# Designing a nanobody against a putative quinol monooxygenase

The target was a putative quinol monooxygenase from Streptomyces, possibly a single domain of the protein. Its site combined exposed strand residues with neighbouring helices and loops, and the binder was a 124-residue nanobody. All structures and binding outcomes here were computed rather than measured.

Target sequence: MTGGFALIARFELRDEAAADAFDALVDQMLADIKIHEPAALAYIVHTIPDEPMSRVFYELYEDQAAFDRHQEQRHAQCFLTEAEQHISALRVTFLHPDAGKCPTGI

Starting nanobody: QVQLQESGGGLEQAGDSLRLSCAASGLINRRSGSGWFRQAPGKEREFVAYIFPVVFFTYYTNSVKGRFTISRDNAKNTVYLQMNSLKPEDTAVYYCARPDEAFFTTEPEEYDYWGQGTQVTVSS

Folding the sequences together gives this model.
Amino acid sequence: MTGGFALIARFELRDEAAADAFDALVDQMLADIKIHEPAALAYIVHTIPDEPMSRVFYELYEDQAAFDRHQEQRHAQCFLTEAEQHISALRVTFLHPDAGKCPTGI
Amino acid sequence: QVQLQESGGGLEQAGDSLRLSCAASGLINRRSGSGWFRQAPGKEREFVAYIFPVVFFTYYTNSVKGRFTISRDNAKNTVYLQMNSLKPEDTAVYYCARPDEAFFTTEPEEYDYWGQGTQVTVSS
């Protein structure tokens, strides 16, 4: 798995109701990613123990072009547009894949 | 090491439109975003809008949603604020600002670089 384009997105959500609404939007977007974006090699949403208003997305794409195509998808744009009202902060860290082990069959 | 320069302010009537520009120069982190803040006389500086350059995310304070649009021209290192349907309460000095990293927040204390501001005045 040399090469690729990866990032971590950390969302802070305004309150518990915002977090619930955000999670529902995430479920909708993930369904579309699974169907329409085979070049999104991993798209994993995490909760953080003891931080109920935080979500961390790990995203791995085949390359920069795959990431750019993801951003142009209606489901990606719709997600961010609808999620905006629930977000109090967003930090993005871009990553260079270096080494690792991936789950089989994903 | 990043310099920000706003332009495009002026005197407008309610209902008019105005476009602000913010040109960035120096050692720009092209992955950091840009925000607009405003400060009316006697008030604290308040968040208006934000845009990331490499992730399609924009954010607007509620009072400007549907009226203001933030956009960018990465080739010119310039961010724009299109202000439509102006109201007298939009009267303020408008500042552009950038954090030093890819970080959206509405808190002005988290922004590293600021322009000098441009005055927008909207008469009733």

Numbering runs sequentially along each chain, without an antibody scheme. The starting nanobody's CDR3 ran along the target strand carrying L90, R91 and V92, while CDR2 reached from that strand to the target's helical Q71, E72 and E84. CDR1 touched target F94. A script chose the substitutions, applying each set to the best design so far.

## Design 1: V55I, F56R, P99L and F103Y

With V55I, F56R, P99L and F103Y, the predicted binding roughly matched that of the starting design, which stayed in place. In CDR2, R56 formed a salt bridge with target E72 but lost the phenylalanine's packing and backbone hydrogen bond to target Q71. I55 only grazed target V92, where valine had packed, while binder V54 gained target F67. Y103 still lay against target R91, and position 99 stayed off the interface. Gains and losses may have cancelled.

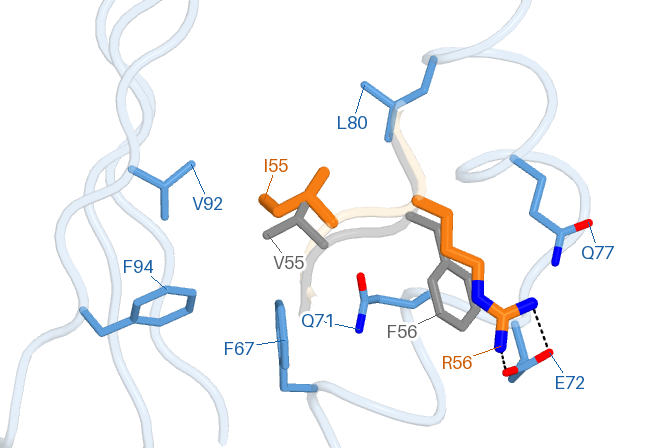
F56R and V55I near target Q71, E72 and V92, with old side chains gray, new ones orange and target residues blue. Each close-up shows one of several predicted models, with close polar atoms joined by dashes; the text goes by what most predictions agree on, which may be fewer bonds.

## Design 2: V55G, E101D, F104Y and T105L

V55G, E101D, F104Y and T105L were predicted to destabilize the complex greatly, and no reliable binding arrangement emerged. Glycine removed the side chain that had met target V92, and the shorter aspartate may have struggled to reach target R91, the salt-bridge partner of E101. Tyrosine added a hydroxyl where F104 had packed against target I87, A89 and L90. T105 had only brushed target S88.

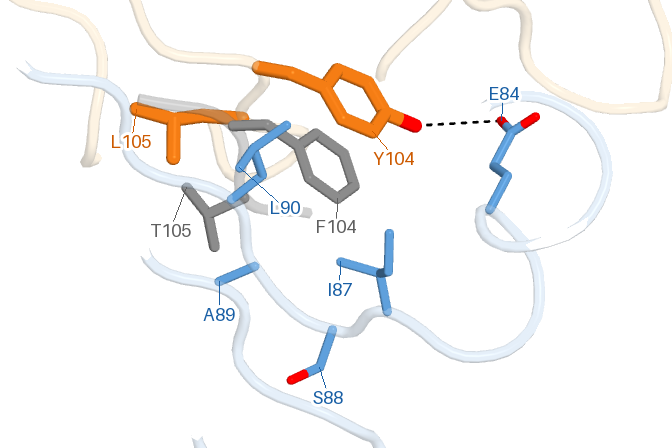
F104Y and T105L beside target I87, S88, A89 and L90.

## Design 3: F56L, F57L, Y59R and T105Q

Predicted affinity for F56L, F57L, Y59R and T105Q was severely compromised, and the model could not place the nanobody with confidence. Aromatic rings had covered target Q71 and E72 (binder F56), L90 (binder F57) and E84 (binder Y59). Arginine might seem a natural partner for E84, but it did not rescue a design stripped of these broad CDR2 surfaces.

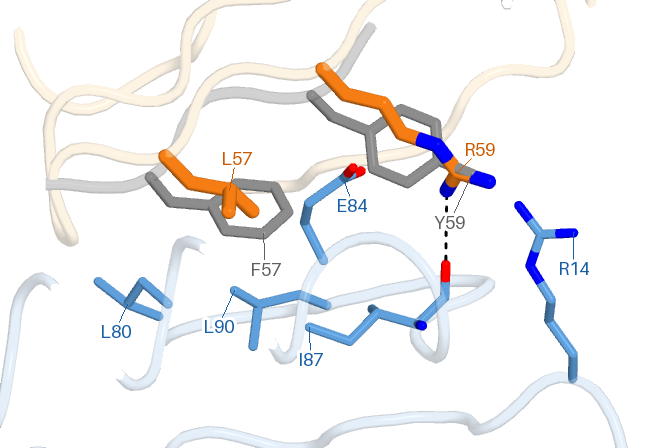
Y59R and F57L with target R14, L80, E84, I87 and L90.

## Design 4: V54T, F57S, Y59N and F104W

With V54T, F57S, Y59N and F104W, the starting design remained by far the better predicted binder, and the variant had no dependable pose. Small polar residues replaced the groups that had packed on target F94, L90 and E84, while tryptophan enlarged the CDR3 ring beside the strand. Lost packing or crowding could each explain the result.

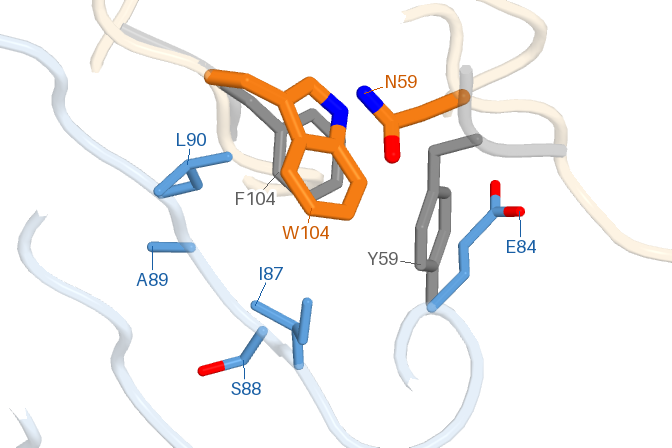
F104W and Y59N near target E84, I87, A89 and L90.

## Design 5: R31K and F56Y

R31K and F56Y were predicted to stabilize the complex, and this became the best design so far. In CDR1, K31 packed on target F94 as arginine had, both having an aliphatic stem suited to an aromatic face. Y56 kept the packing and backbone hydrogen bond to target Q71 but no longer packed on E72. The contacts did not explain the gain, and neither substitution was tested alone.

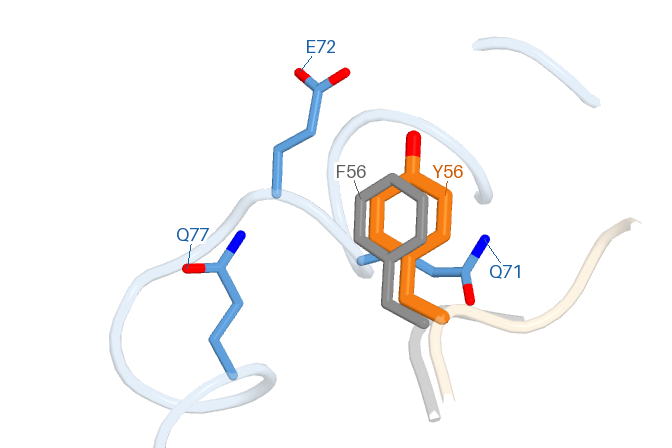
F56Y beside target Q71, E72 and Q77.

## Design 6: A102E and F104Y

Predicted affinity for A102E and F104Y was compromised relative to design 5. Both CDR3 residues kept their backbone hydrogen bonds to the target strand, at V92 and L90 respectively, and Y104 added packing on target I87. Binder K65 gained a salt bridge to target E84, and binder Y59 a hydrogen bond to the backbone of target L80.

However, binder F52 and V55 came off target V92, with V55 moving to Q71, and binder V54 lost its backbone hydrogen bond to Q71. The more polar CDR3 may have shifted CDR2, costing more than the new contacts returned.

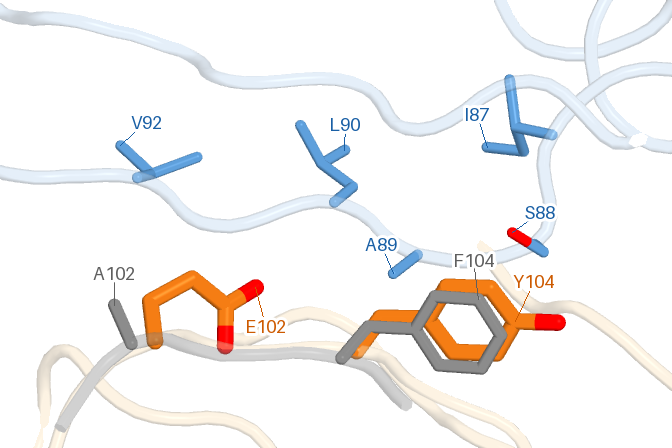
F104Y and A102E along target I87, A89, L90 and V92.

## Design 7: F52Y, V54G, F57K and Y59H

With F52Y, V54G, F57K and Y59H, the predicted binding fell far below design 5, leaving no trustworthy pose. F52 and F57 had both covered target L90, where a hydroxyl and a charge were plausibly unwelcome. Glycine removed the side chain that met target F94, and histidine replaced a tyrosine that had packed on target E84 and hydrogen-bonded to target R14.

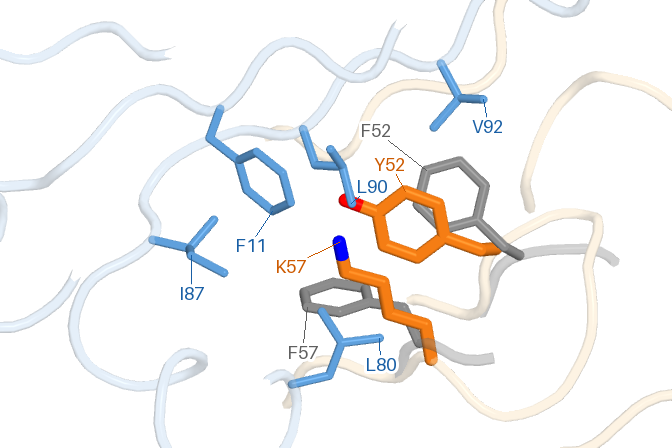
F57K and F52Y, laid onto the earlier design's pose, near target L80, I87, L90 and V92.

## Design 8: P53G, V54I, P99M and F103Y

P53G, V54I, P99M and F103Y were predicted to stabilize the complex, so this replaced design 5 as the best design so far. I54 retained the backbone hydrogen bond to target Q71 and offered a larger hydrophobic group to target F94. Y103 packed on target L90 and R91 as phenylalanine had, and binder F57 gained target I87.

Positions 53 and 99 made no lasting target contact before or after. Removing their prolines may have let the loops settle better, but the credit belonged to the set as a whole.

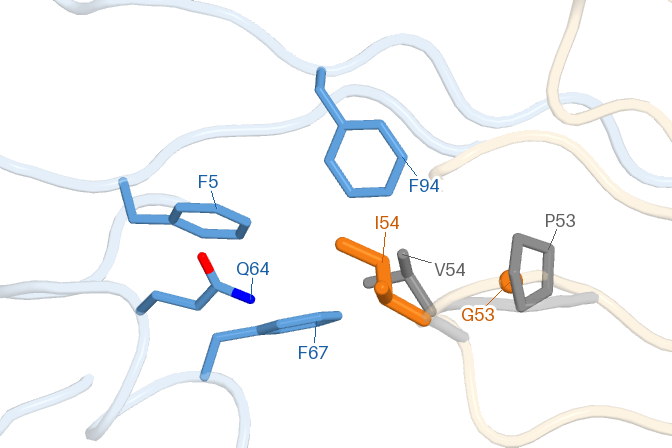
V54I and P53G near target F5, Q64, F67 and F94.

## Design 9: K31L, G53P, I54L and Y56I

Predicted affinity for K31L, G53P, I54L and Y56I was lower than for design 8. L31 and L54 still packed on target F94, I56 still packed on target Q71, and the backbone hydrogen bonds to Q71 survived. The restored proline skimmed F94, while binder F57 lost target I87. That loss hinted at a less snug CDR2, though the contacts otherwise explained little.

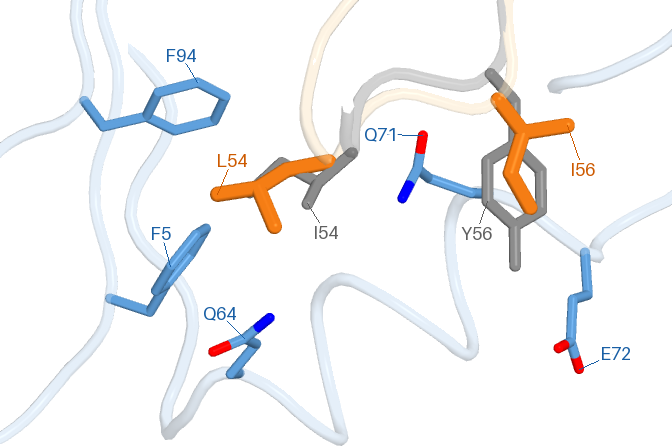
I54L and Y56I with target Q64, Q71, E72 and F94.

## Design 10: Y56N, Y59D, E101Q and Y103P

With Y56N, Y59D, E101Q and Y103P, design 8 remained much the better predicted binder, and the variant's placement was uncertain. Aspartate put a negative charge where Y59 had rested on target E84, and glutamine removed the charge paired with target R91. The rings against target Q71 and R91 also went, and proline may have distorted the CDR3 stretch that paired with the strand.

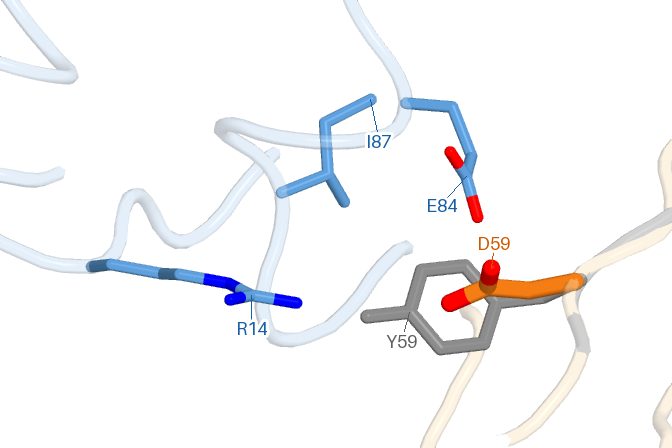
Y59D, laid onto the earlier design's pose, near target R14, E84 and I87.

## Design 11: F52L and Y56S

F52L and Y56S were predicted to destabilize the complex. L52 made only glancing contact with target L90 and V92, and S56 with target Q71 and L80. Binder V55 took up a backbone hydrogen bond to Q71, but binder F57 lost target I87 and binder Y103 lost target L90. The smaller side chains apparently left the interface underfilled.

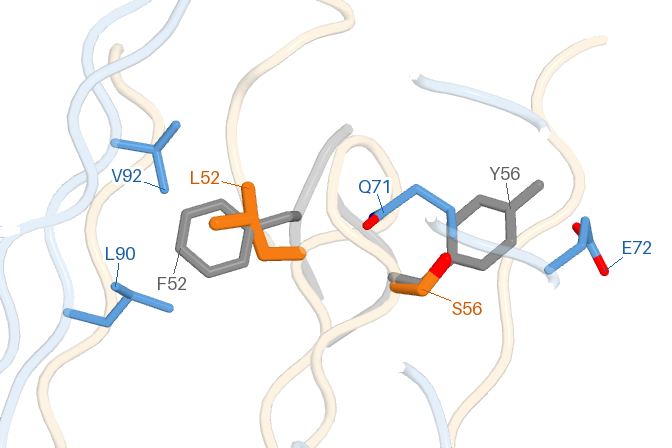
Y56S and F52L near target Q71, E72, L90 and V92.

## Design 12: Y56F, Y59R, Y103R and F104Y

Predicted affinity for Y56F, Y59R, Y103R and F104Y dropped sharply, with no convincing pose. F56 and Y104 had each appeared in well-placed designs, which made the arginines the likelier cause. One replaced the ring on target E84, and the other put a positive charge where Y103 had lain against the positive target R91.

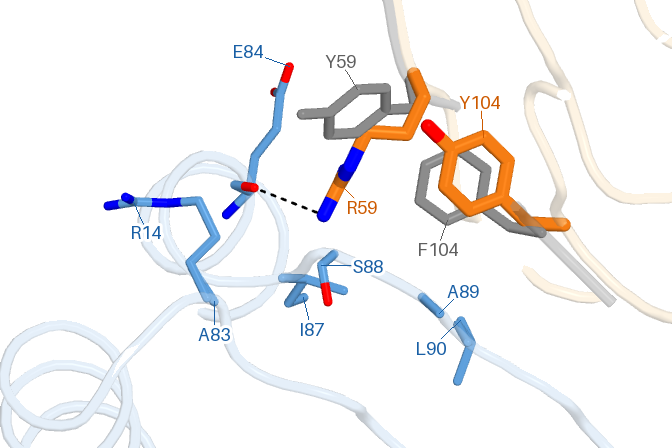
F104Y and Y59R with target R14, E84, I87 and L90.

## Design 13: K31N, I54S, Y56S and F104V

With K31N, I54S, Y56S and F104V, the predicted binding fell far short of design 8, and the model found no settled arrangement. Every side chain shrank. K31 and I54 had packed on target F94, Y56 on target Q71, and F104 on target I87, A89 and L90, so packing was probably lost across all the CDRs at once.

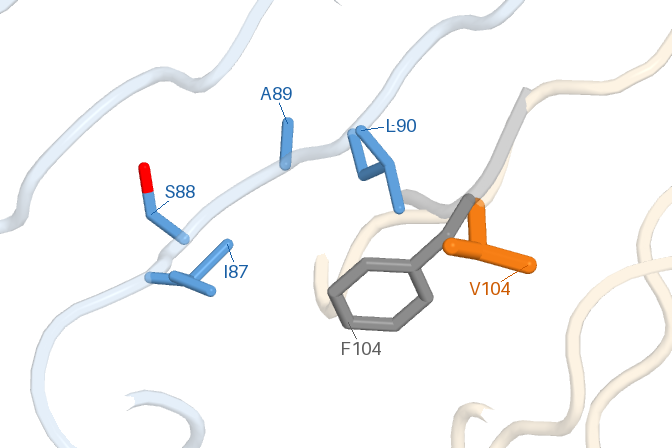
F104V beside target I87, S88, A89 and L90.

## Design 14: V55N and A102L

V55N and A102L were predicted to destabilize the complex severely, leaving the pose unresolved. Both original residues had packed on target V92, and A102 had also paired with its backbone. An amide suits that nonpolar spot poorly, and leucine may have been too bulky where the two backbones met.

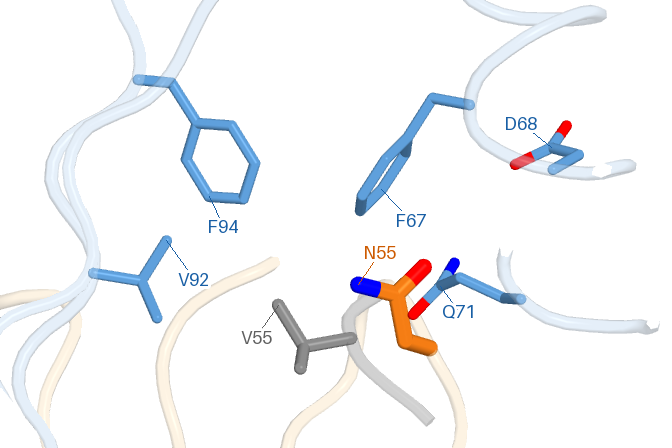
V55N, laid onto the earlier design's pose, near target F67, Q71, V92 and F94.

## Design 15: F57N and T105I

Predicted affinity for F57N and T105I was heavily compromised, again without a credible pose. In design 8, F57 spanned target L80, E84, I87 and L90, whereas T105 merely brushed target S88. Losing the ring from this largely hydrophobic patch was the likelier cause, consistent with the earlier designs carrying leucine, serine or lysine at 57.

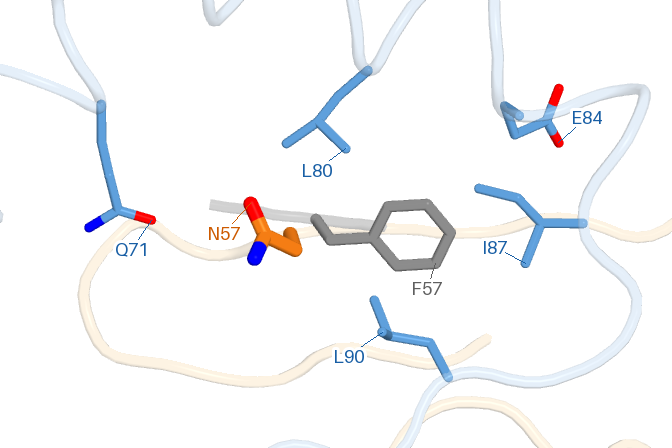
F57N, laid onto the earlier design's pose, among target L80, E84, I87 and L90.

## Design 16: F52Y and V55Y

With F52Y and V55Y, design 8 remained by far the better predicted binder. Both tyrosines packed on target L90 and V92, and Y52 added a hydrogen bond to the L90 backbone, so the contacts alone did not account for the drop. Crowding, or the cost of burying hydroxyls on a nonpolar surface, may have been responsible.

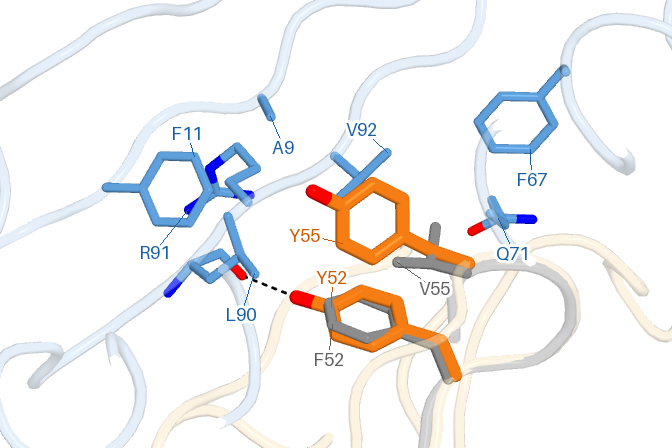
V55Y and F52Y near target F11, F67, L90 and V92.

## Design 17: I28T, I54G, Y56R and P108E

I28T, I54G, Y56R and P108E were predicted to destabilize the complex. G54 lost the packing on target F94 and the backbone hydrogen bond to target Q71, a likely source of the decline. R56 kept the tyrosine's contacts with Q71, without the salt bridge to target E72 seen in design 1. Positions 28 and 108 stayed clear of the target.

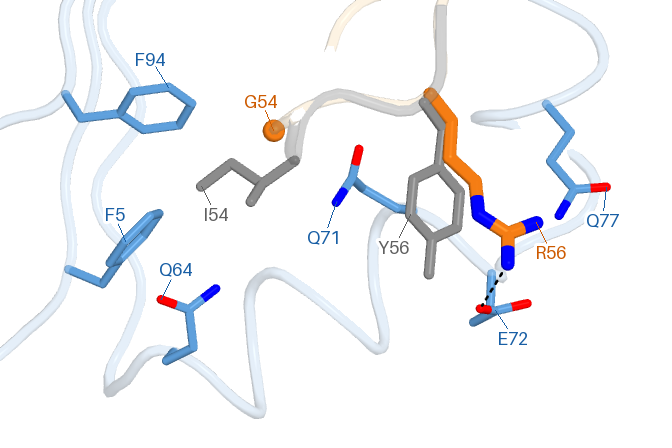
Y56R and I54G near target Q71, E72 and F94.

## The best design and what the predictions favor

Design 8 was the best overall, carrying R31K, P53G, V54I, F56Y, P99M and F103Y. Its predicted binding was far better than the start's, although the modelled interface was only moderately confident.

Final nanobody: QVQLQESGGGLEQAGDSLRLSCAASGLINRKSGSGWFRQAPGKEREFVAYIFGIVYFTYYTNSVKGRFTISRDNAKNTVYLQMNSLKPEDTAVYYCARMDEAYFTTEPEEYDYWGQGTQVTVSS

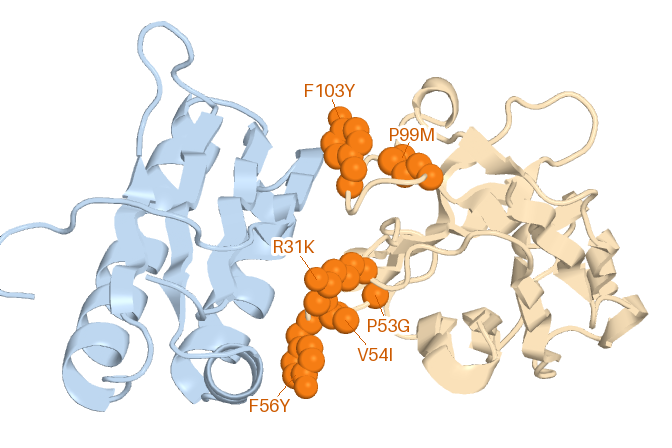
The whole final complex, with the target pale blue, the nanobody pale orange and side chains that differ from the start as orange spheres.

Because substitutions always came in groups, preferences at single positions remain inferences. The predictions favored a CDR3 paired backbone to backbone with target L90 and V92, using a small A102 and a nonpolar aromatic F104. Binder E101 supplied the countercharge to target R91, and an aromatic residue at 103 lay against that arginine.

In CDR2, they favored phenylalanine at 52 and 57 over the hydrophobic patch around target L90, and a compact aliphatic residue at 55 against target V92. Binder I54 and K31 covered target F94, Y56 lay on target Q71, and the backbone at 54 and 56 hydrogen-bonded to Q71. Binder Y59 packed on target E84, which also formed a salt bridge with framework K65. Every design that replaced F57 or Y59 fared far worse in prediction.

The predictions argued against shrinking these aromatic residues, placing polar groups on the target's L90 and V92 surface, enlarging position 102, or putting a ring at 55. Above all, they favored preserving close packing, since new salt bridges or hydrogen bonds did not yield a better design when the fit around them was disturbed.